# Mutating a minibinder against a Priestia LAGLIDADG homing endonuclease

A glutamate, lying in a loop between another glutamate and an arginine, gave this site its character: a charged cluster beside an aromatic patch. The target was a LAGLIDADG homing endonuclease from Priestia, possibly a single domain of it, and the binder was a helical, 65-residue minibinder.

Target sequence: MELLNGVTGFYIDLKDKPPATSLKQFKIHSYEAARTYNGELLECNDTDVHSNFLFSVLRISNKEVYVLLNKHYPFVAFASSVHEERITFVNDKELSFFFSAFYTILGAESLNEKLMYTRKKGSVLINNDNQLNSAELAQIAYWKPITLGEVLYNYWD

Starting binder: MTEVERELLRLIERYLRARKAYDEAKARGDEEAERDFEMAERRLHMFLIRNGISPKAVFGELARL

Backbone model:
């Protein structure tokens, strides 16, 4: 999986900022997913000022699943828990089918792939396929993420 | 209390909790507890830098607890 420019939420120049994903549309899709599978939408918000993602919480068959949407790319992932220290990614077949009509679904295996990098003078050289900008590389040097998922869904801001 | 002070207290609490969990788990080699502690430390450290608060002073005081 290739790490695209601006996916972390960091950029050099304001004019290079990627478009924001729509919270309004994400709320609508999250509500529709809950109704489709006879569940509930427990929460959907963008109030985490430090993160690069939106999230919703669905309860389906007495199980809660977090749906994570990157703020800058239409990348959706599923998690069983979400904390500033760690996100536990999972796969969900039914929610993947529903959300794939609107978003690109990132699988847990891909998200748990190791980030491979070498440190260089307050930055890094990323060995994985990537288009990351210098502001993003500086954040990686500081936060020391272990996986691609930790880069794609972060609390670095 | 200001928003900065409230957030500082929250981050300190998370740091101390993660440190305690790591101290209790390190004999078992619990890599998750260690990673959680390192992340809590980085978060507090970044917050201190961004707010112009001395990391040395704060971490020095916390080392006594």
């Amino acid at each position: 999986m290739e790490l695209l420019n601006g996916v972390t939420g960091f950029y050099i120049d304001l004019k290079d900022k990627p478009p924001a994903t729509s919270l309004k549309q994400f709320k609508i899709h999250s509500y529709e997913a809950a109704r489709t599978y006879n569940g509930e939408l427990l929460e959907c918000n963008d109030t985490d000022v430090h993160s690069n993602f939106l999230f919703s919480v669905l309860r389906i068959s007495n199980k809660e699943v977090y749906v994570l949407l990157n703020k800058h790319y239409p990348f959706v992932a599923f998690a069983s828990s979400v904390h500033e220290e760690r996100i536990t990614f999972v796969n969900d077949k039914e929610l993947s089918f529903f959300f794939s009509a609107f978003y690109t679904i990132l699988g847990a295996e891909s998200l748990n792939e190791k980030l491979m990098y070498t440190r260089k003078k307050g930055s890094v050289l990323i060995n994985n396929d990537n288009q990351l900008n210098s502001a993003e590389l500086a954040q990686i040097a500081y936060w020391k993420p272990i996986t691609l998922g930790e880069v794609l869904y972060n609390y670095w801001d | 209390m200001t928003e900065v002070e409230r957030e500082l207290l929250r981050l300190i609490e998370r740091y101390l909790r993660a440190r305690k969990a790591y101290d209790e788990a390190k004999a078992r080699g619990d890599e998750e507890a260690e990673r959680d502690f390192e992340m809590a430390e980085r978060r507090l450290h970044m917050f201190l830098i961004r707010n112009g608060i001395s990391p040395k002073a704060v971490f020095g005081e916390l080392a006594r607890l």

All structures and binding changes described here were computed, and none was measured. Mutations always refer to the binder, and each candidate was built from the running best and compared with it.

## 1. R14N and E32R

With R14N and E32R in place, the binder was predicted to fall far short of the starting design. Arg14 in helix 1 had formed salt bridges with target Glu84 and Glu85, and Glu32 in helix 2 had paired with target Arg86. No reliable complex emerged. Either neutralizing the first position or reversing the second's charge could have been responsible.

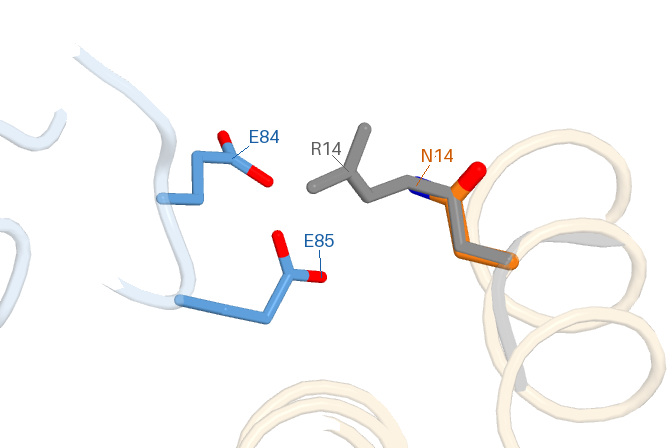
R14N, overlaid on the earlier pose near Glu84 and Glu85, with the old side chain gray, the new one orange and target residues blue. In every panel, a dashed line is a polar contact in that particular model; the text goes by what most predictions agree on, which may be fewer bonds.

## 2. R50K

R50K was predicted to be neutral for binding. Arg50 in helix 2 had hydrogen-bonded to the backbone of target Trp156, and lysine bonded to that of Asp157 instead. One long, positive donor apparently substituted for another. The running best stayed unchanged.

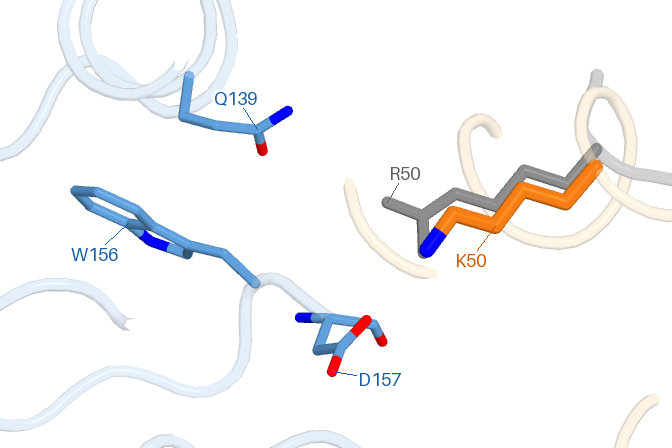
R50K with target Gln139, Trp156 and Asp157.

## 3. M46R

M46R worsened predicted affinity. Met46 in helix 2 had packed against target Tyr142 and Trp143, with a backbone hydrogen bond to Tyr142. The candidate's placement was uncertain, but a charged group probably suited these rings less well than nonpolar methionine.

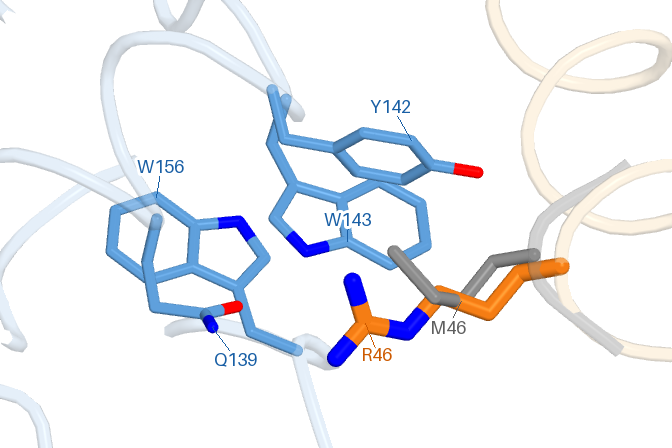
M46R with target Gln139, Tyr142, Trp143 and Trp156.

## 4. L8R

Carrying L8R, the binder was expected to gain affinity. Neither leucine nor arginine at this helix 1 position held a lasting target contact. Binder Ala40 newly packed against target Glu85, but the contacts did not explain how. L8R was carried forward.

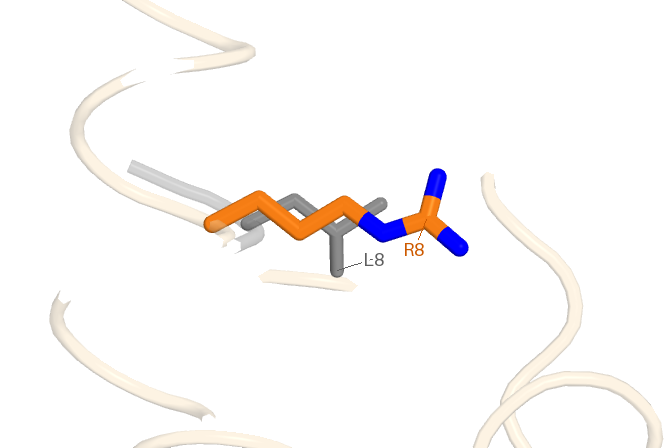
L8R, with no target residue close enough to draw.

## 5. R35S

With R35S, the binder badly underperformed the running best in prediction. Arg35 in helix 2 had hydrogen-bonded to the backbone of target Lys144, packed on Ile146 and formed a salt bridge with Glu150. Serine, which gave no dependable pose, presumably lacked the reach and charge for this role.

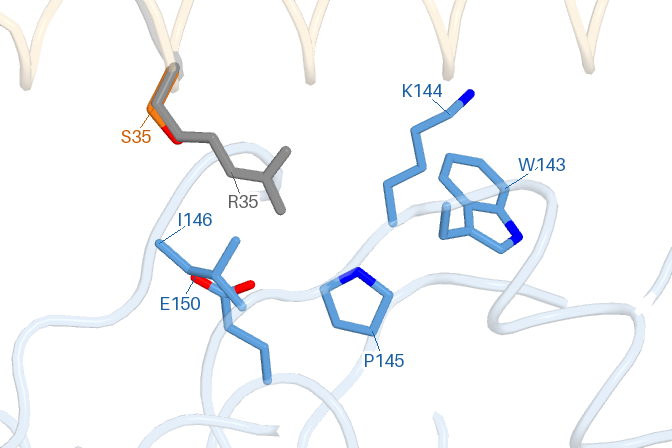
R35S, overlaid on the earlier pose near target Lys144, Ile146 and Glu150.

## 6. A40V

A40V was computed to be strongly destabilizing for binding. Ala40 in helix 2 had rested against target Glu85, and with valine the complex could not be placed reliably. The branched side chain may have crowded a space that fitted a methyl group.

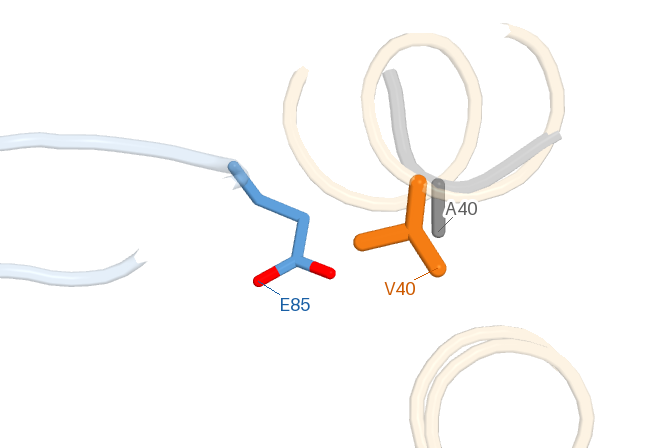
A40V, overlaid on the earlier pose beside target Glu85.

## 7. E3A and D23E

E3A and D23E together improved predicted affinity. Both lay in helix 1, without steady target contacts before or after. Alanine and glutamate generally favor helices, so a firmer helix was possible, but neither mutation could be credited alone. Both joined the running best.

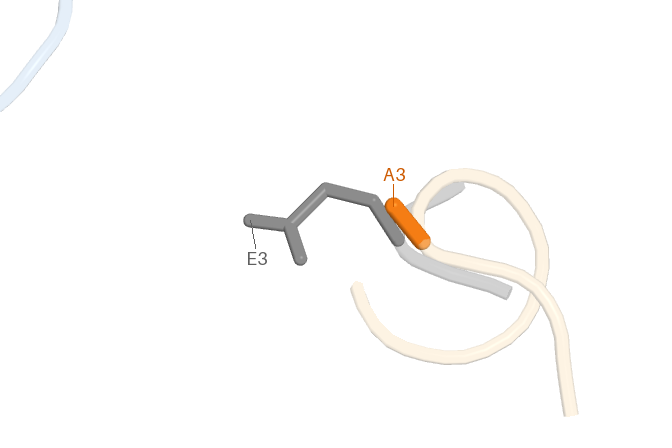
E3A, with no target residue within drawing range.

## 8. E13A

When the binder carried E13A, its modelled affinity fell. Neither residue at this helix 1 position engaged the target consistently, and binder Arg43 even gained a salt bridge with target Glu84. The contacts left the decline unexplained, and Glu13 was retained.

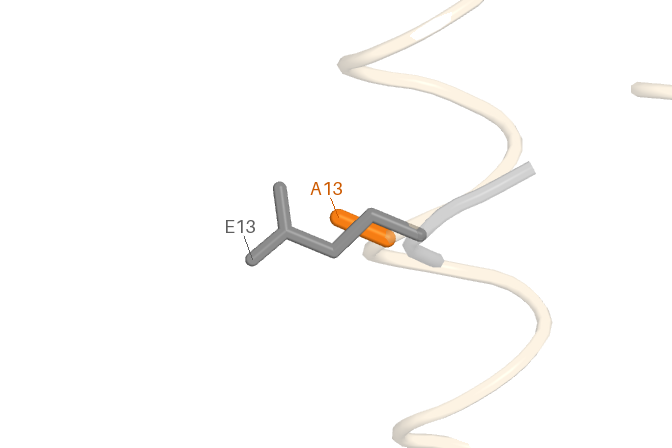
E13A, with no target residue near enough to show.

## 9. E61A

With E61A, the binder roughly matched the running best in prediction. This helix 3 position had no persistent target contact as glutamate or alanine, consistent with the lack of effect. The mutation was not kept.

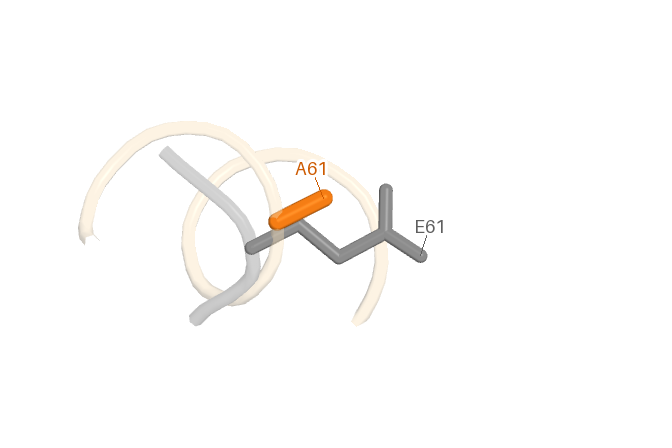
E61A, with no target residue close enough to draw.

## 10. R14Q and A40G

R14Q with A40G was predicted to destabilize binding severely, and no credible pose resulted. Glutamine removed the charge that had paired with target Glu84 and Glu85. Glycine removed the methyl group that had touched Glu85, and may have loosened helix 2. Their effects could not be separated.

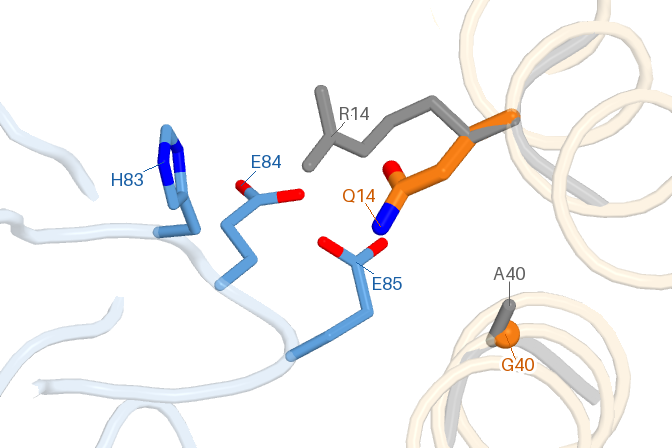
R14Q and A40G, overlaid on the earlier pose near target His83, Glu84 and Glu85.

## 11. R42M and R43H

R42M and R43H sharply worsened predicted affinity. In helix 2, Arg42 had packed on target Tyr142, Trp143 and Lys144. Arg43 had hydrogen-bonded to the backbones of target Glu84 and Tyr155, packing on those residues and Trp143. The pose became unresolved. Any relief of repulsion between binder Arg42 and target Lys144 apparently failed to offset the losses.

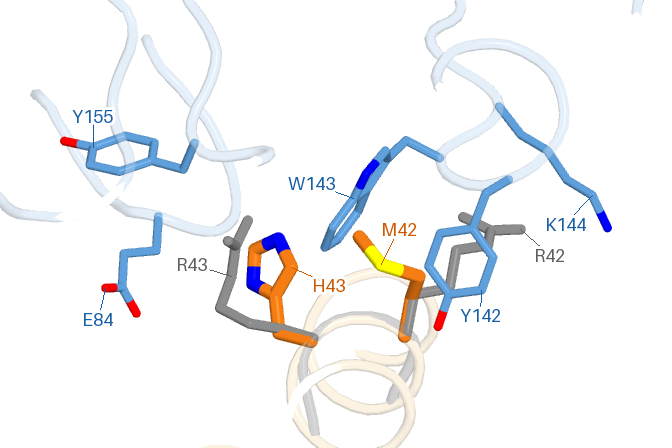
R42M and R43H, overlaid on the earlier pose near target Glu84, Tyr142, Trp143, Lys144 and Tyr155.

## 12. R10N

A binder carrying R10N was expected to lose much of its affinity. Arg10 in helix 1 had formed a salt bridge with target Glu84, whereas asparagine held no contact. Binder Arg35 also lost its hydrogen bond to target Lys144, while Met39 and Arg43 stopped packing on target Glu85 and Tyr155, respectively. The salt bridge seemed to steady the wider interface.

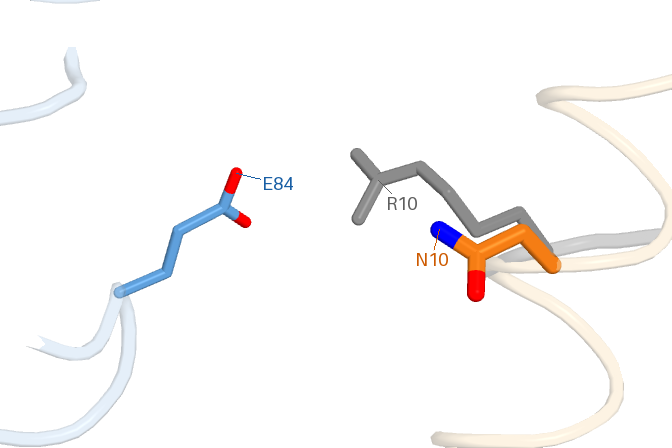
R10N with target Glu84.

## 13. R10E

With R10E, the binder was predicted to trail the running best by far. The bridge to target Glu84 vanished, as did the same Met39 and Arg43 packing. Binder Arg43 gained a salt bridge to Glu84 and His45 packed on target Tyr142, without making up the difference. Neutral and acidic replacements both pointed to a need for arginine's charge and reach.

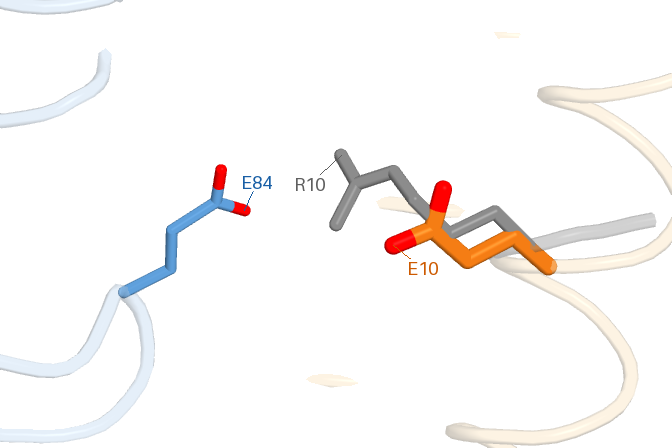
R10E with target Glu84.

## 14. A18L

A18L was computed to be strongly stabilizing for binding. Ala18 in helix 1 had made no steady contact, but leucine packed on target Glu85, and binder Arg14 now did too. Leucine probably covered the glutamate's nonpolar stem while leaving its charged tip free for salt bridging. A18L was carried forward.

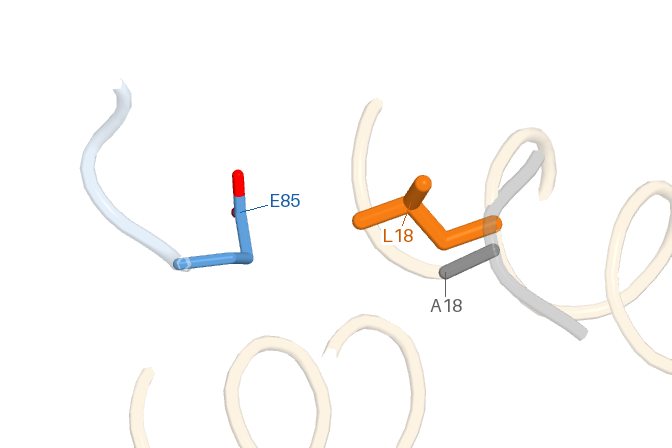
A18L with target Glu85.

## 15. H45L and R50I

H45L and R50I greatly worsened predicted affinity and left the binding mode uncertain. In helix 2, His45 had hydrogen-bonded to target Tyr142, and Arg50 to the backbone of target Trp156. Neither nonpolar side chain could supply such bonds, though which loss mattered more remained unknown.

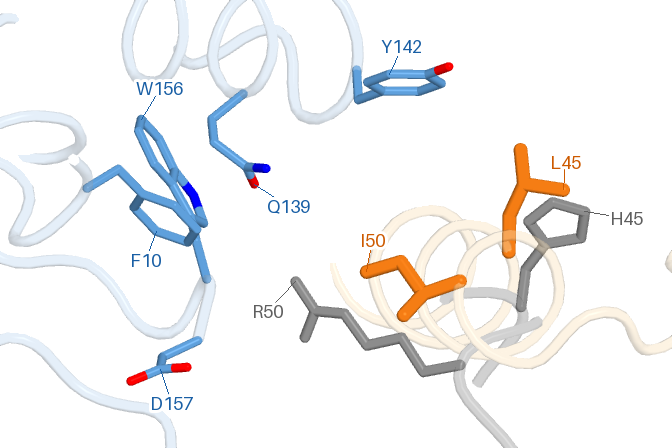
H45L and R50I with target Phe10, Gln139, Tyr142, Trp156 and Asp157.

## 16. R14H

With the binder carrying R14H, expected affinity fell. Histidine still packed on target Glu85 and hydrogen-bonded to it, but the salt bridges with Glu84 and Glu85 were gone. Shorter and mostly uncharged, it appeared to replace only part of arginine's function.

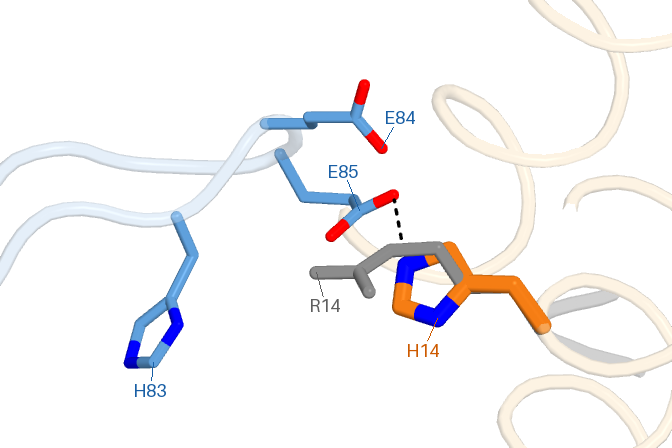
R14H with target His83, Glu84 and Glu85.

## 17. D36Q

With D36Q, the binder was predicted to do far worse than the running best. Asp36 in helix 2 had packed on target Glu85 and formed a salt bridge with target Arg86. Glutamine kept the packing, and binder Ala40 regained contact with Glu85, but the bridge disappeared. Negative charge was probably what mattered here.

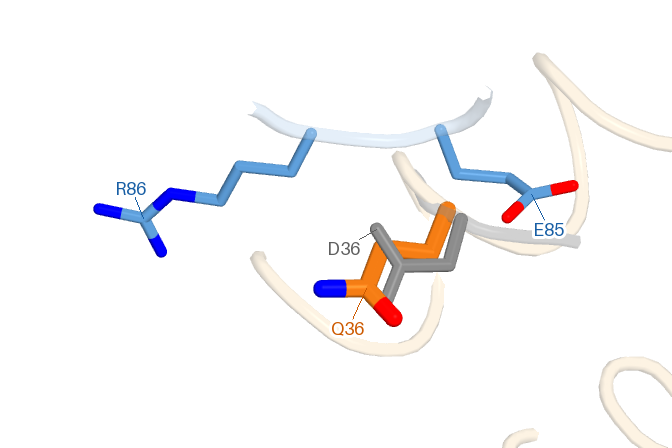
D36Q with target Glu85 and Arg86.

## 18. L11Y and R14E

L11Y with R14E was modelled as heavily destabilizing for binding, with no trustworthy pose. Leu11 in helix 1 had only grazed target Glu84. Replacing Arg14 with an acid likely turned attraction to target Glu84 and Glu85 into repulsion, although the bulky tyrosine may also have contributed.

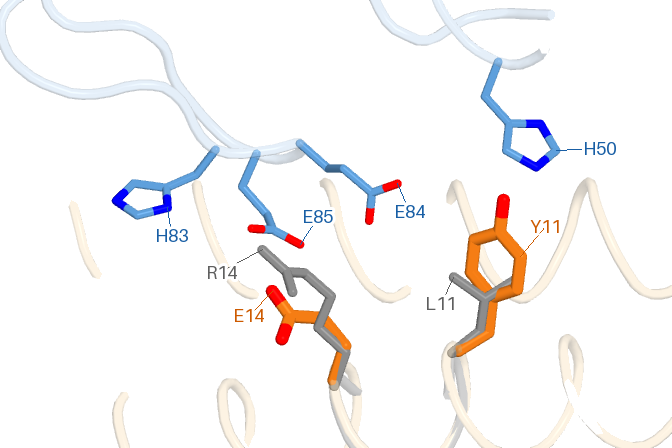
L11Y and R14E, overlaid on the earlier pose near target His50, His83, Glu84 and Glu85.

## 19. E32K and R42L

E32K and R42L drastically worsened predicted affinity, and no convincing complex formed. Lysine put positive charge where Glu32 had paired with target Arg86, while leucine shortened the side chain that had spanned target Tyr142, Trp143 and Lys144. Either mutation could have caused the drop.

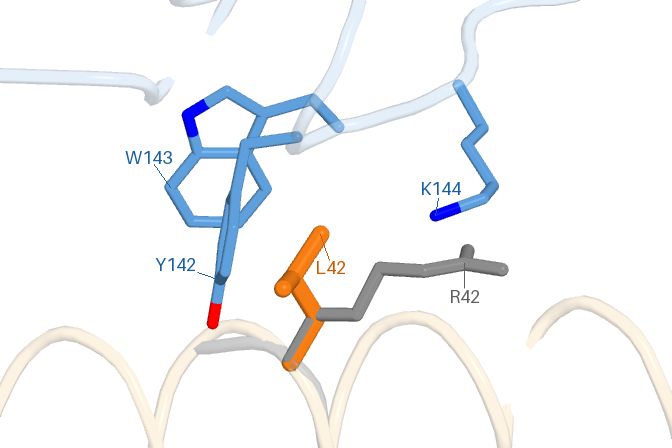
R42L, overlaid on the earlier pose near target Tyr142, Trp143 and Lys144.

## The final design

Candidate 14 was the overall best, carrying E3A, L8R, A18L and D23E. It was predicted to bind far better than the starting design, with a confidently modelled interface. Of the four mutated residues, only Leu18 steadily touched the target.

Final binder: MTAVERERLRLIERYLRLRKAYEEAKARGDEEAERDFEMAERRLHMFLIRNGISPKAVFGELARL

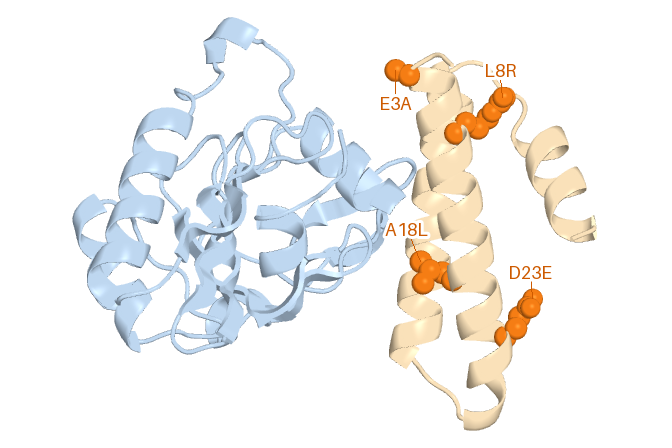
The final complex, with the target pale blue, the binder pale orange and side chains that differ from the start as orange spheres.

## What the target wanted

The predictions favored matching the target's charged cluster. Arginines at binder positions 10 and 14 met target Glu84 and Glu85, while acids at 32 and 36 met target Arg86. Around Glu85, they favored leucine at 18 and a small alanine at 40.

At the target's Tyr142 and Trp143, the preferred design offered long side chains for packing: Met39, Arg42, Arg43 and Met46. It also kept Arg35 against target Ile146, His45 for hydrogen bonding to Tyr142, and a donor at 50, where lysine served about as well as arginine. Support for Glu32, Arg42, Arg43 and His45 came only from paired mutations, and Met39 was never varied.

The predictions argued against removing or reversing the paired charges, shrinking Arg35 to serine, enlarging Ala40 to valine or placing arginine at 46. Helix 1 positions without target contacts moved predicted affinity in both directions, so they could not be assumed free to change.